User: The target is sarcoplasmic calcium-binding protein 1: AYSWDNRVKYVVRYMYDIDNNGFLDKNDFECLALRNTLIEGRGEFNEAAYANNQKIMSNLWNEIAELADFNKDGEVTIDEFKKAVQNVCVGKAFATFPAAFKVFIANQFKTVDVNGDGLVGVDEYRLDCISRSAFANIKEIDDAYNKLATDADKKAGGISLARYQELYAQFISNPDESANAVYLFGPLKEVQ
The starting minibinder is: MIKTIIKLYKEAMKELIDIVFTPGSDSEEADKEIKELRDILQYLDKELFKFYKEEIYKEFKKSR

Predicted complex (target, then binder):
């Protein structure tokens, strides 16, 4: 289920909506700051990392709310988020994305690159997919990585920051579901 | 209660990372263990975020 609609729903439902209440609010992003800190620290807590993640996630929420909270109730529905993404990201390159979102994407790469070698290899991809989404098995995840990564990525030992930024931009902005970037977060199931 | 949740969360996370980064983690037995650990982490995450964020933060800081 790799349609643009499903990809956007997936981000809301499985990546941002931490309390699973069907909409995004400030609390979701405050909780994500803590969760991302634990992932980055491999289960150990780092105060400096937490402070940094709090800033990044607070700025991201403020930006999403500005762009998508049309009725100003402090809650962003899936439909409101989709409209904001359509207006701001679809058909555009990473460089033109909103500033806090670009900072978040770079920080997300840092979180996924758990061994700190500057590359997202299949091991980091597996952990990210398992940590954030529902999957049937590791083989399915590995097959998705092989579709996501180019031959050059594989020869280099993983996906660089620049490649990750490009793939993320395409994941959220490219309506073509045949793009390799649709596999950025693993095999996607239909979001309910 | 929150102290116990934090301890189990950290242990489950460490175990998951160890399995995923171990060669041969694509076996059927590893898949089952990964799913069990993920289910545990999802449950603990849900229970953990019932507490106020300041309480969670303070308890993680103590558990270092």
């Amino acid at each position: 289920a790799y349609s643009w609609d499903n990809r956007v729903k997936y981000v809301v439902r499985y990546m941002y909506d931490i309390d699973n209440n069907g909409f995004l609010d400030k609390n979701d992003f405050e909780c994500l700051a803590l969760r991302n800190t634990l992932i980055e620290g491999r289960g150990e807590f780092n105060e400096a990392a937490y402070a940094n993640n709090q800033k990044i996630m607070s700025n991201l929420w403020n930006e999403i709310a500005e762009l998508a909270d049309f009725n100003k109730d402090g809650e962003v529905t899936i439909d409101e988020f989709k409209k904001a993404v359509q207006n701001v990201c679809v058909g555009k390159a990473f460089a033109t994305f909103p500033a806090a979102f670009k900072v978040f994407i770079a920080n997300q790469f840092k979180t996924v690159d758990v061994n700190g070698d500057g590359l997202v290899g299949v091991d980091e991809y597996r952990l990210d997919c398992i940590s954030r989404s529902a999957f049937a098995n590791i083989k399915e995840i590995d097959d998705a990585y092989n579709k996501l990564a180019t031959d050059a990525d594989k020869k280099a030992g993983g996906i660089s920051l620049a490649r990750y930024q490009e793939l993320y931009a395409q994941f959220i902005s490219n309506p073509d579901e045949s793009a390799n970037a649709v596999y950025l977060f693993g095999p996607l199931k239909e979001v309910q | 209660m929150i102290k116990t949740i934090i301890k189990l969360y950290k242990e489950a996370m460490k175990e998951l990372i160890d399995i995923v980064f171990t060669p041969g983690s694509d076996s059927e037995e590893a898949d089952k263990e990964i799913k069990e650990l993920r289910d545990i982490l999802q449950y603990l995450d849900k229970e953990l975020f019932k507490f106020y964020k300041e309480e969670i933060y303070k308890e993680f800081k103590k558990s270092r």
Where do they meet?

Model: All structures and binding changes here are predicted, not measured. The binder's first helix lies against target L38, R42 to E44, V114 and the helix carrying L127. Its loop reaches target R126 and I138, and its second helix runs from target I138 past R35 to I18 and C31.

User: Is K10M/Q13 a useful way to name edits, or should both old residues appear?

Model: Each edit gives the binder's old residue, its position and the new residue, as in K10M/M13Q.

User: Is K10M/M13Q an upgrade?

Model: Yes, a predicted upgrade. In the first helix, binder M10 gives up lysine's salt bridge to target E44 but still touches it. Position 13, previously hardly engaged, now hydrogen-bonds to the target backbone at L38 and G43. Those bonds may outweigh the lost bridge, though neither edit is isolated. Both carry forward.

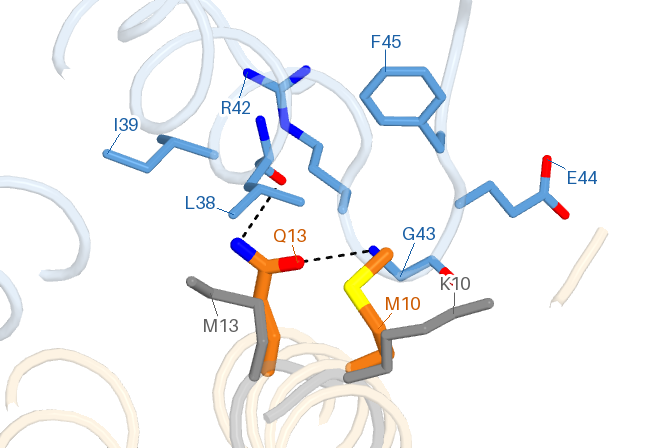
K10M/M13Q near target L38 and R42 to F45, with old side chains gray, new ones orange and target residues blue. The close-ups each come from a single predicted structure, whose polar contacts are dashed; a bond that most other predictions lack is treated as absent in the text.

User: Describe the change in predicted affinity resulting from Y9L/D45E/F49Y.

Model: Predicted affinity rises. The pose shifts, and binder L9 only grazes target L38, where tyrosine rested. In the second helix, E45 preserves the salt bridge to target R35, while binder Y49 adds a hydrogen bond to target D25. Its hydroxyl plausibly suits that acidic patch, but the credit cannot be divided. This becomes the best design so far.

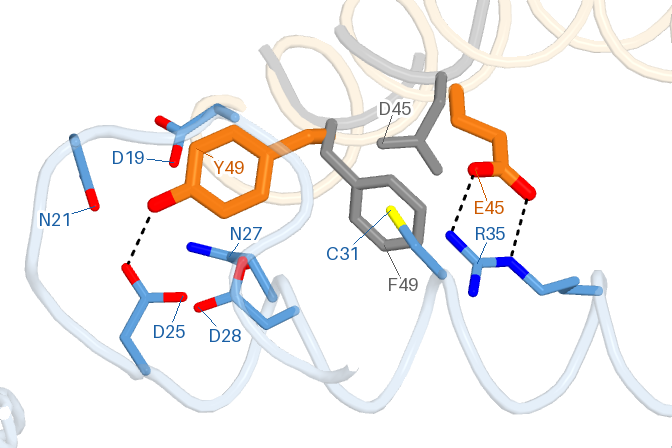
F49Y/D45E near target D25, D28 and R35, with the old binder laid onto the new pose.

User: Does the D31T/E45D/Y49F candidate enhance binding?

Model: No, it reduces predicted binding. Along the binder's second helix, T31 loses aspartate's hydrogen bond to the target I138 backbone, and F49 loses the one to target D25. Binder D45 still pairs with target R35, so the missing bonds are likelier causes. The edits are dropped.

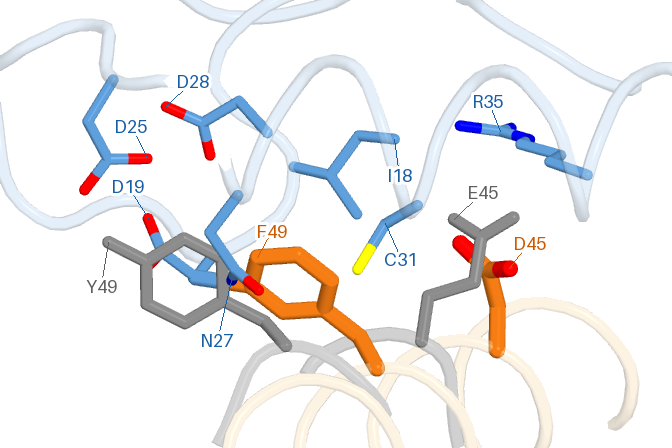
Y49F/E45D beside target D25, C31 and R35.

User: Tell me whether I17W/Y49K/K53H binds better or worse than the best design so far.

Model: Neither; modelled binding looks about equal. Binder W17 touches target R42 and L127 as isoleucine did, and H53 loses only faint contacts. Binder K49 replaces tyrosine's hydrogen bond with salt bridges to target D19, D25 and D28, suggesting that positive charge also suits this patch. None is kept.

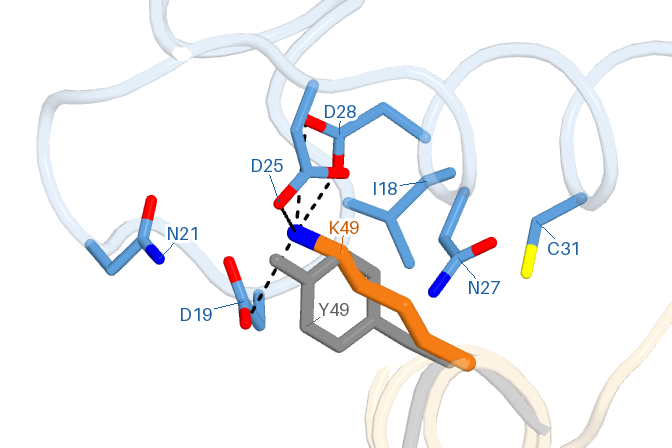
Y49K among target D19, D25 and D28.

User: Which better describes K53G: a stronger binder than the best design so far, or a weaker one?

Model: A weaker one, by prediction. Both lysine and glycine merely brush the target around N27, so their contacts explain little. Flexible glycine may destabilize the second helix. The binder keeps K53.

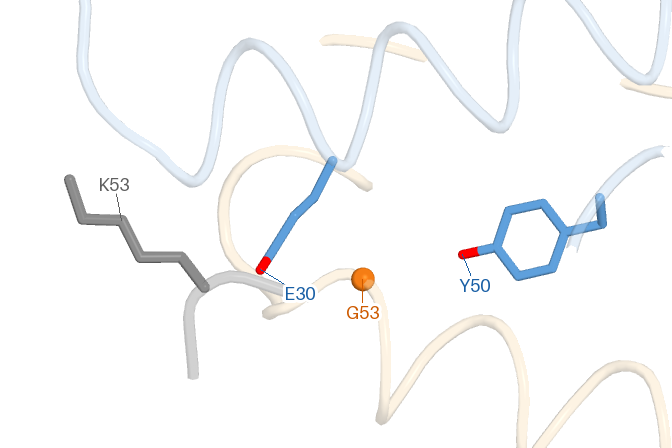
K53G near target E30 and Y50, with the old binder laid onto the new pose.

User: Is I17R a gain-of-affinity edit?

Model: No, it reduces computed affinity. Isoleucine in the first helix rests against target R42 and L127. Arginine loses the leucine contact and brings positive charge close to that target arginine, probably causing repulsion. The edit is discarded.

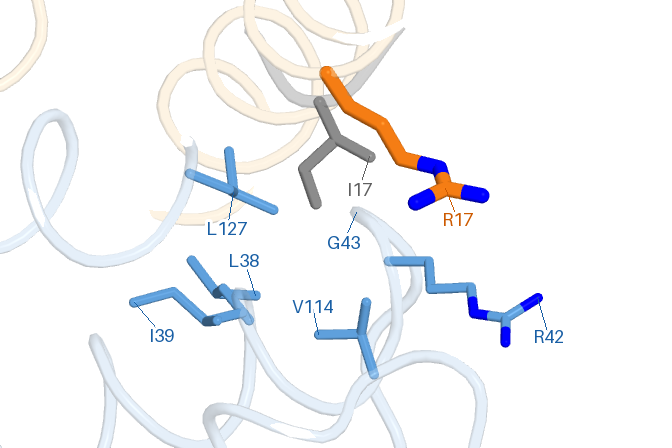
I17R beside target R42, V114 and L127.

User: Is K35L/Y49L an upgrade?

Model: No, a predicted downgrade. In the second helix, L35 loosens lysine's contact with target F135. Binder L49 still meets target I18, D19 and C31, but loses D25, N27 and D28. A short, nonpolar side chain seems ill suited to that polar patch, though either edit could be responsible. Neither stays.

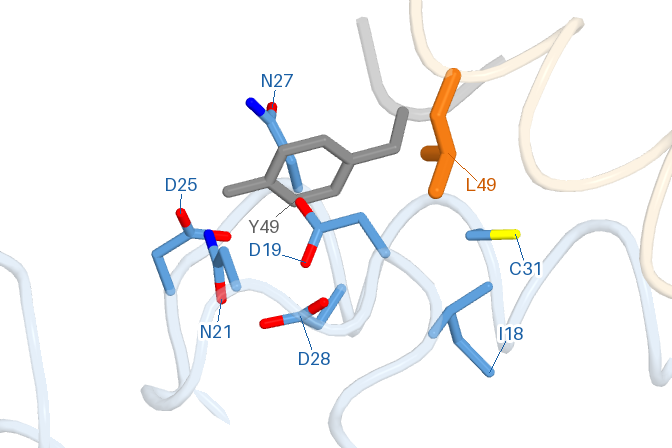
Y49L near target I18, D25 and C31.

User: Describe the change in predicted affinity from M10E/Y52K.

Model: Predicted affinity falls. Binder E10 trades methionine's contact with target L38 for a hydrogen bond to the target F45 backbone. In the second helix, Y52 lies against target N27, E30 and C31 and bonds to target Y50, whereas lysine finds no steady partner. Losing that ring may be the main cost. Both edits are dropped.

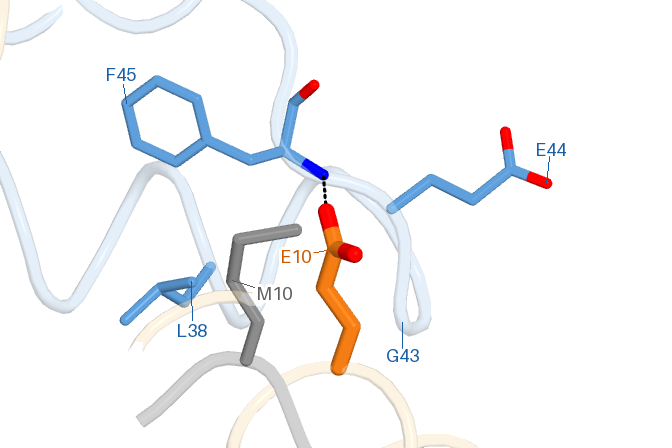
M10E beside target L38, E44 and F45.

User: Does L9I enhance binding?

Model: No, it is expected to reduce binding. Either side chain at this first-helix position only skims target L38, so direct contacts do not explain the result. The binder keeps L9.

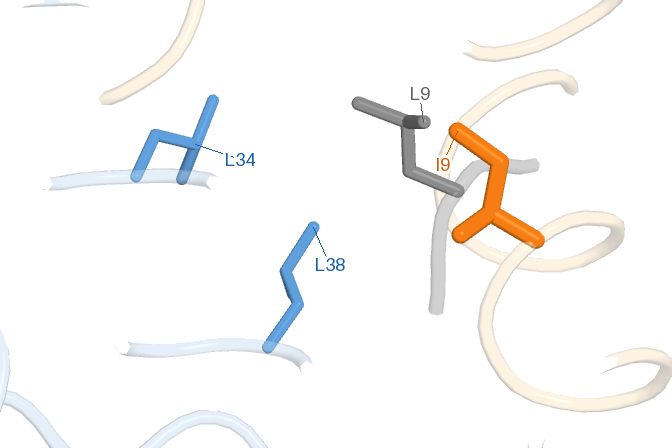
L9I near target L34 and L38.

User: Tell me whether I56N leaves binding better or worse.

Model: Better, as modelled. Late in the second helix, isoleucine scarcely reaches target N27, while asparagine hydrogen-bonds to target N27 and E30. An amide appears to match this polar edge, and this lone edit joins the best design so far.

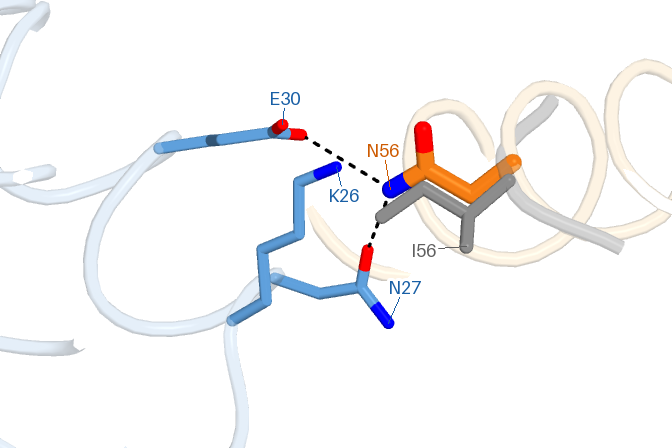
I56N beside target K26, N27 and E30.

User: Is the S25L/E45P candidate a stronger binder or a weaker one?

Model: A weaker one, in the prediction. In the binder's loop, L25 touches target R126 but lacks serine's hydrogen bond to it. Binder P45 loses the salt bridge to target R35, and proline can also distort a helix. Neither is kept.

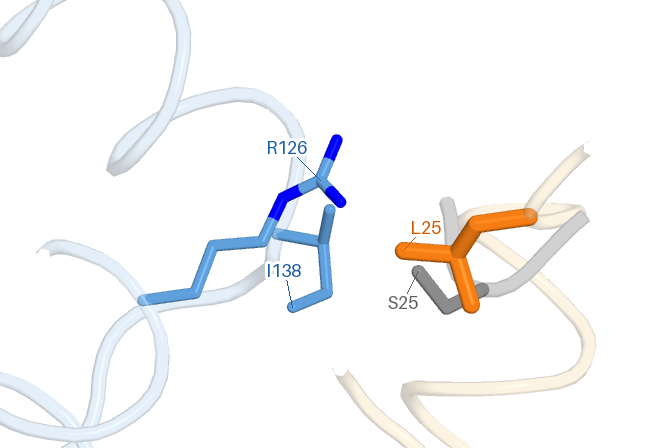
S25L near target R126 and I138, with the old binder laid onto the new pose.

User: Is E45P alone a gain-of-affinity edit?

Model: No, predicted affinity drops sharply. The bridge to target R35 gives way to glancing contacts with target I18 and C31. Lost charge pairing and helix strain may both matter. Proline therefore probably explains the previous candidate's loss, which S25L may have softened. The binder keeps E45.

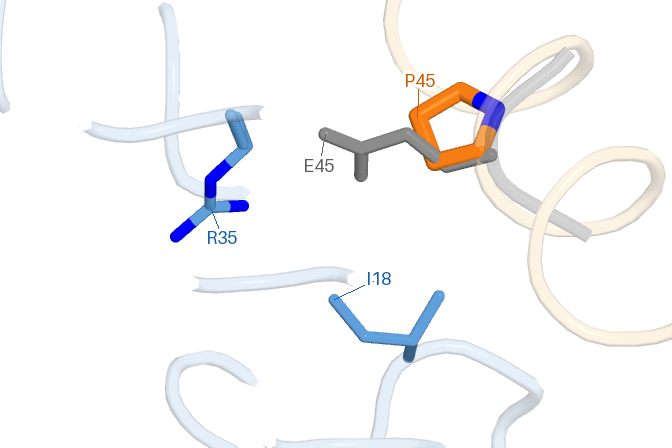
E45P near target I18 and R35.

User: Is I17M/D31E an upgrade?

Model: Yes, a computed upgrade. Binder M17 retains target R42 and L127 and also reaches I39 and V114, as a flexible hydrophobic chain might when filling a pocket. Binder E31 keeps the backbone hydrogen bond to target I138 and adds close contact with that residue. Either could help, and both carry forward.

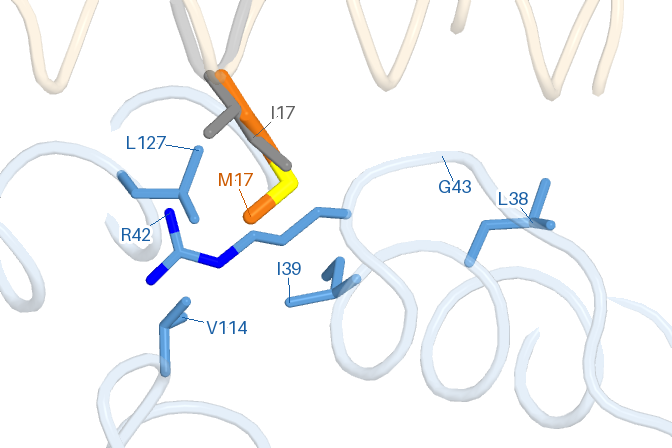
I17M among target I39, R42, V114 and L127.

User: Describe what D26W/E31V/K35H does to predicted affinity.

Model: Predicted affinity holds steady. In the loop, W26 extends aspartate's contact with target I138 to R126, I130 and F135. Binder V31 loses the bond to target I138, while binder H35 bonds to the target backbone at F135 instead of A136. Added surface may offset lost hydrogen bonding. The best design so far is unchanged.

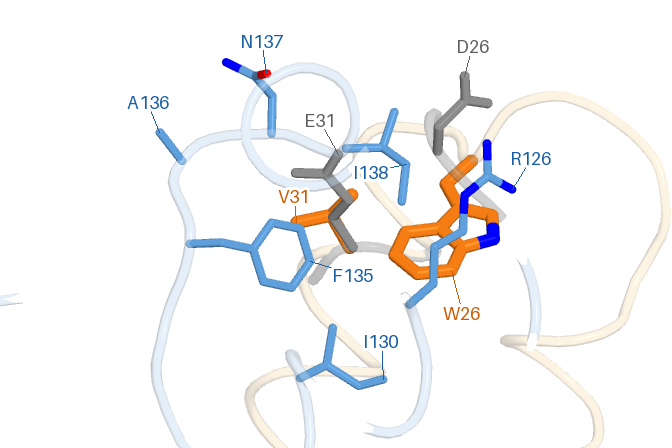
D26W/E31V near target R126, I130, F135 and I138.

User: Does L9A/Q13I/F21H enhance binding?

Model: No, it greatly reduces predicted binding. In the first helix, A9 remains peripheral and I13 retains contact with target L38 and G43. Binder F21, however, nestles against target V114, D123, E124 and L127, whereas histidine only grazes D123. Losing that hydrophobic ring is the likeliest cause, though it is not isolated. All are discarded.

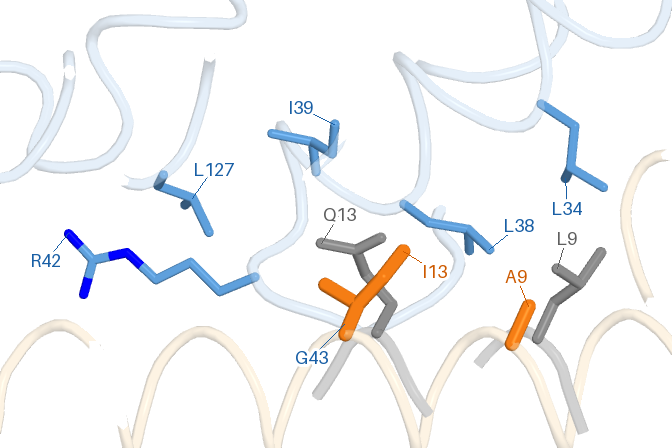
Q13I/L9A near target L34, L38 and G43.

User: Which design is best overall?

Model: The one carrying Y9L/K10M/M13Q/I17M/D31E/D45E/F49Y/I56N. It is predicted to bind far better than the start, with a confidently modelled interface.

Its sequence is: MIKTIIKLLMEAQKELMDIVFTPGSDSEEAEKEIKELRDILQYLEKELYKFYKEENYKEFKKSR

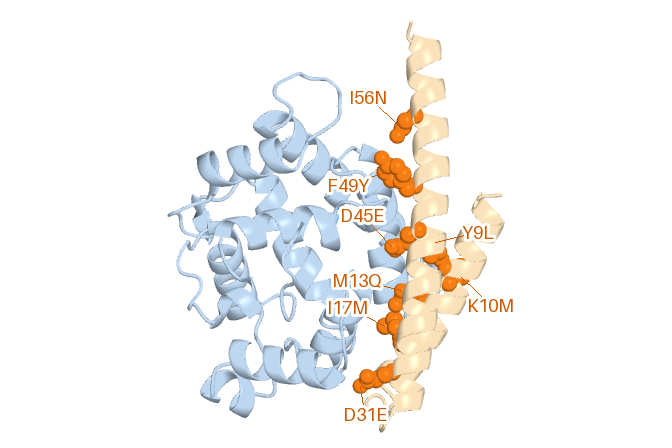
The final complex, with the target pale blue, the binder pale orange and side chains that differ from the start as orange spheres.

User: What does this target want from a binder?

Model: On the first helix, the predictions favor hydrophobic M17 and F21 against target V114 and L127, with binder M10 and Q13 beside target L38.

On the second, they favor polar partners: E31 for the target I138 backbone, an acid at 45 for target R35, tyrosine or perhaps lysine at 49 for the acidic patch around target D25, and asparagine at 56 for target N27. Binder Y52 adds an aromatic surface beside target C31. Many of these preferences are inferred from grouped edits.

Single edits argue against arginine at binder position 17, isoleucine at 9, glycine at 53 and, above all, proline at 45.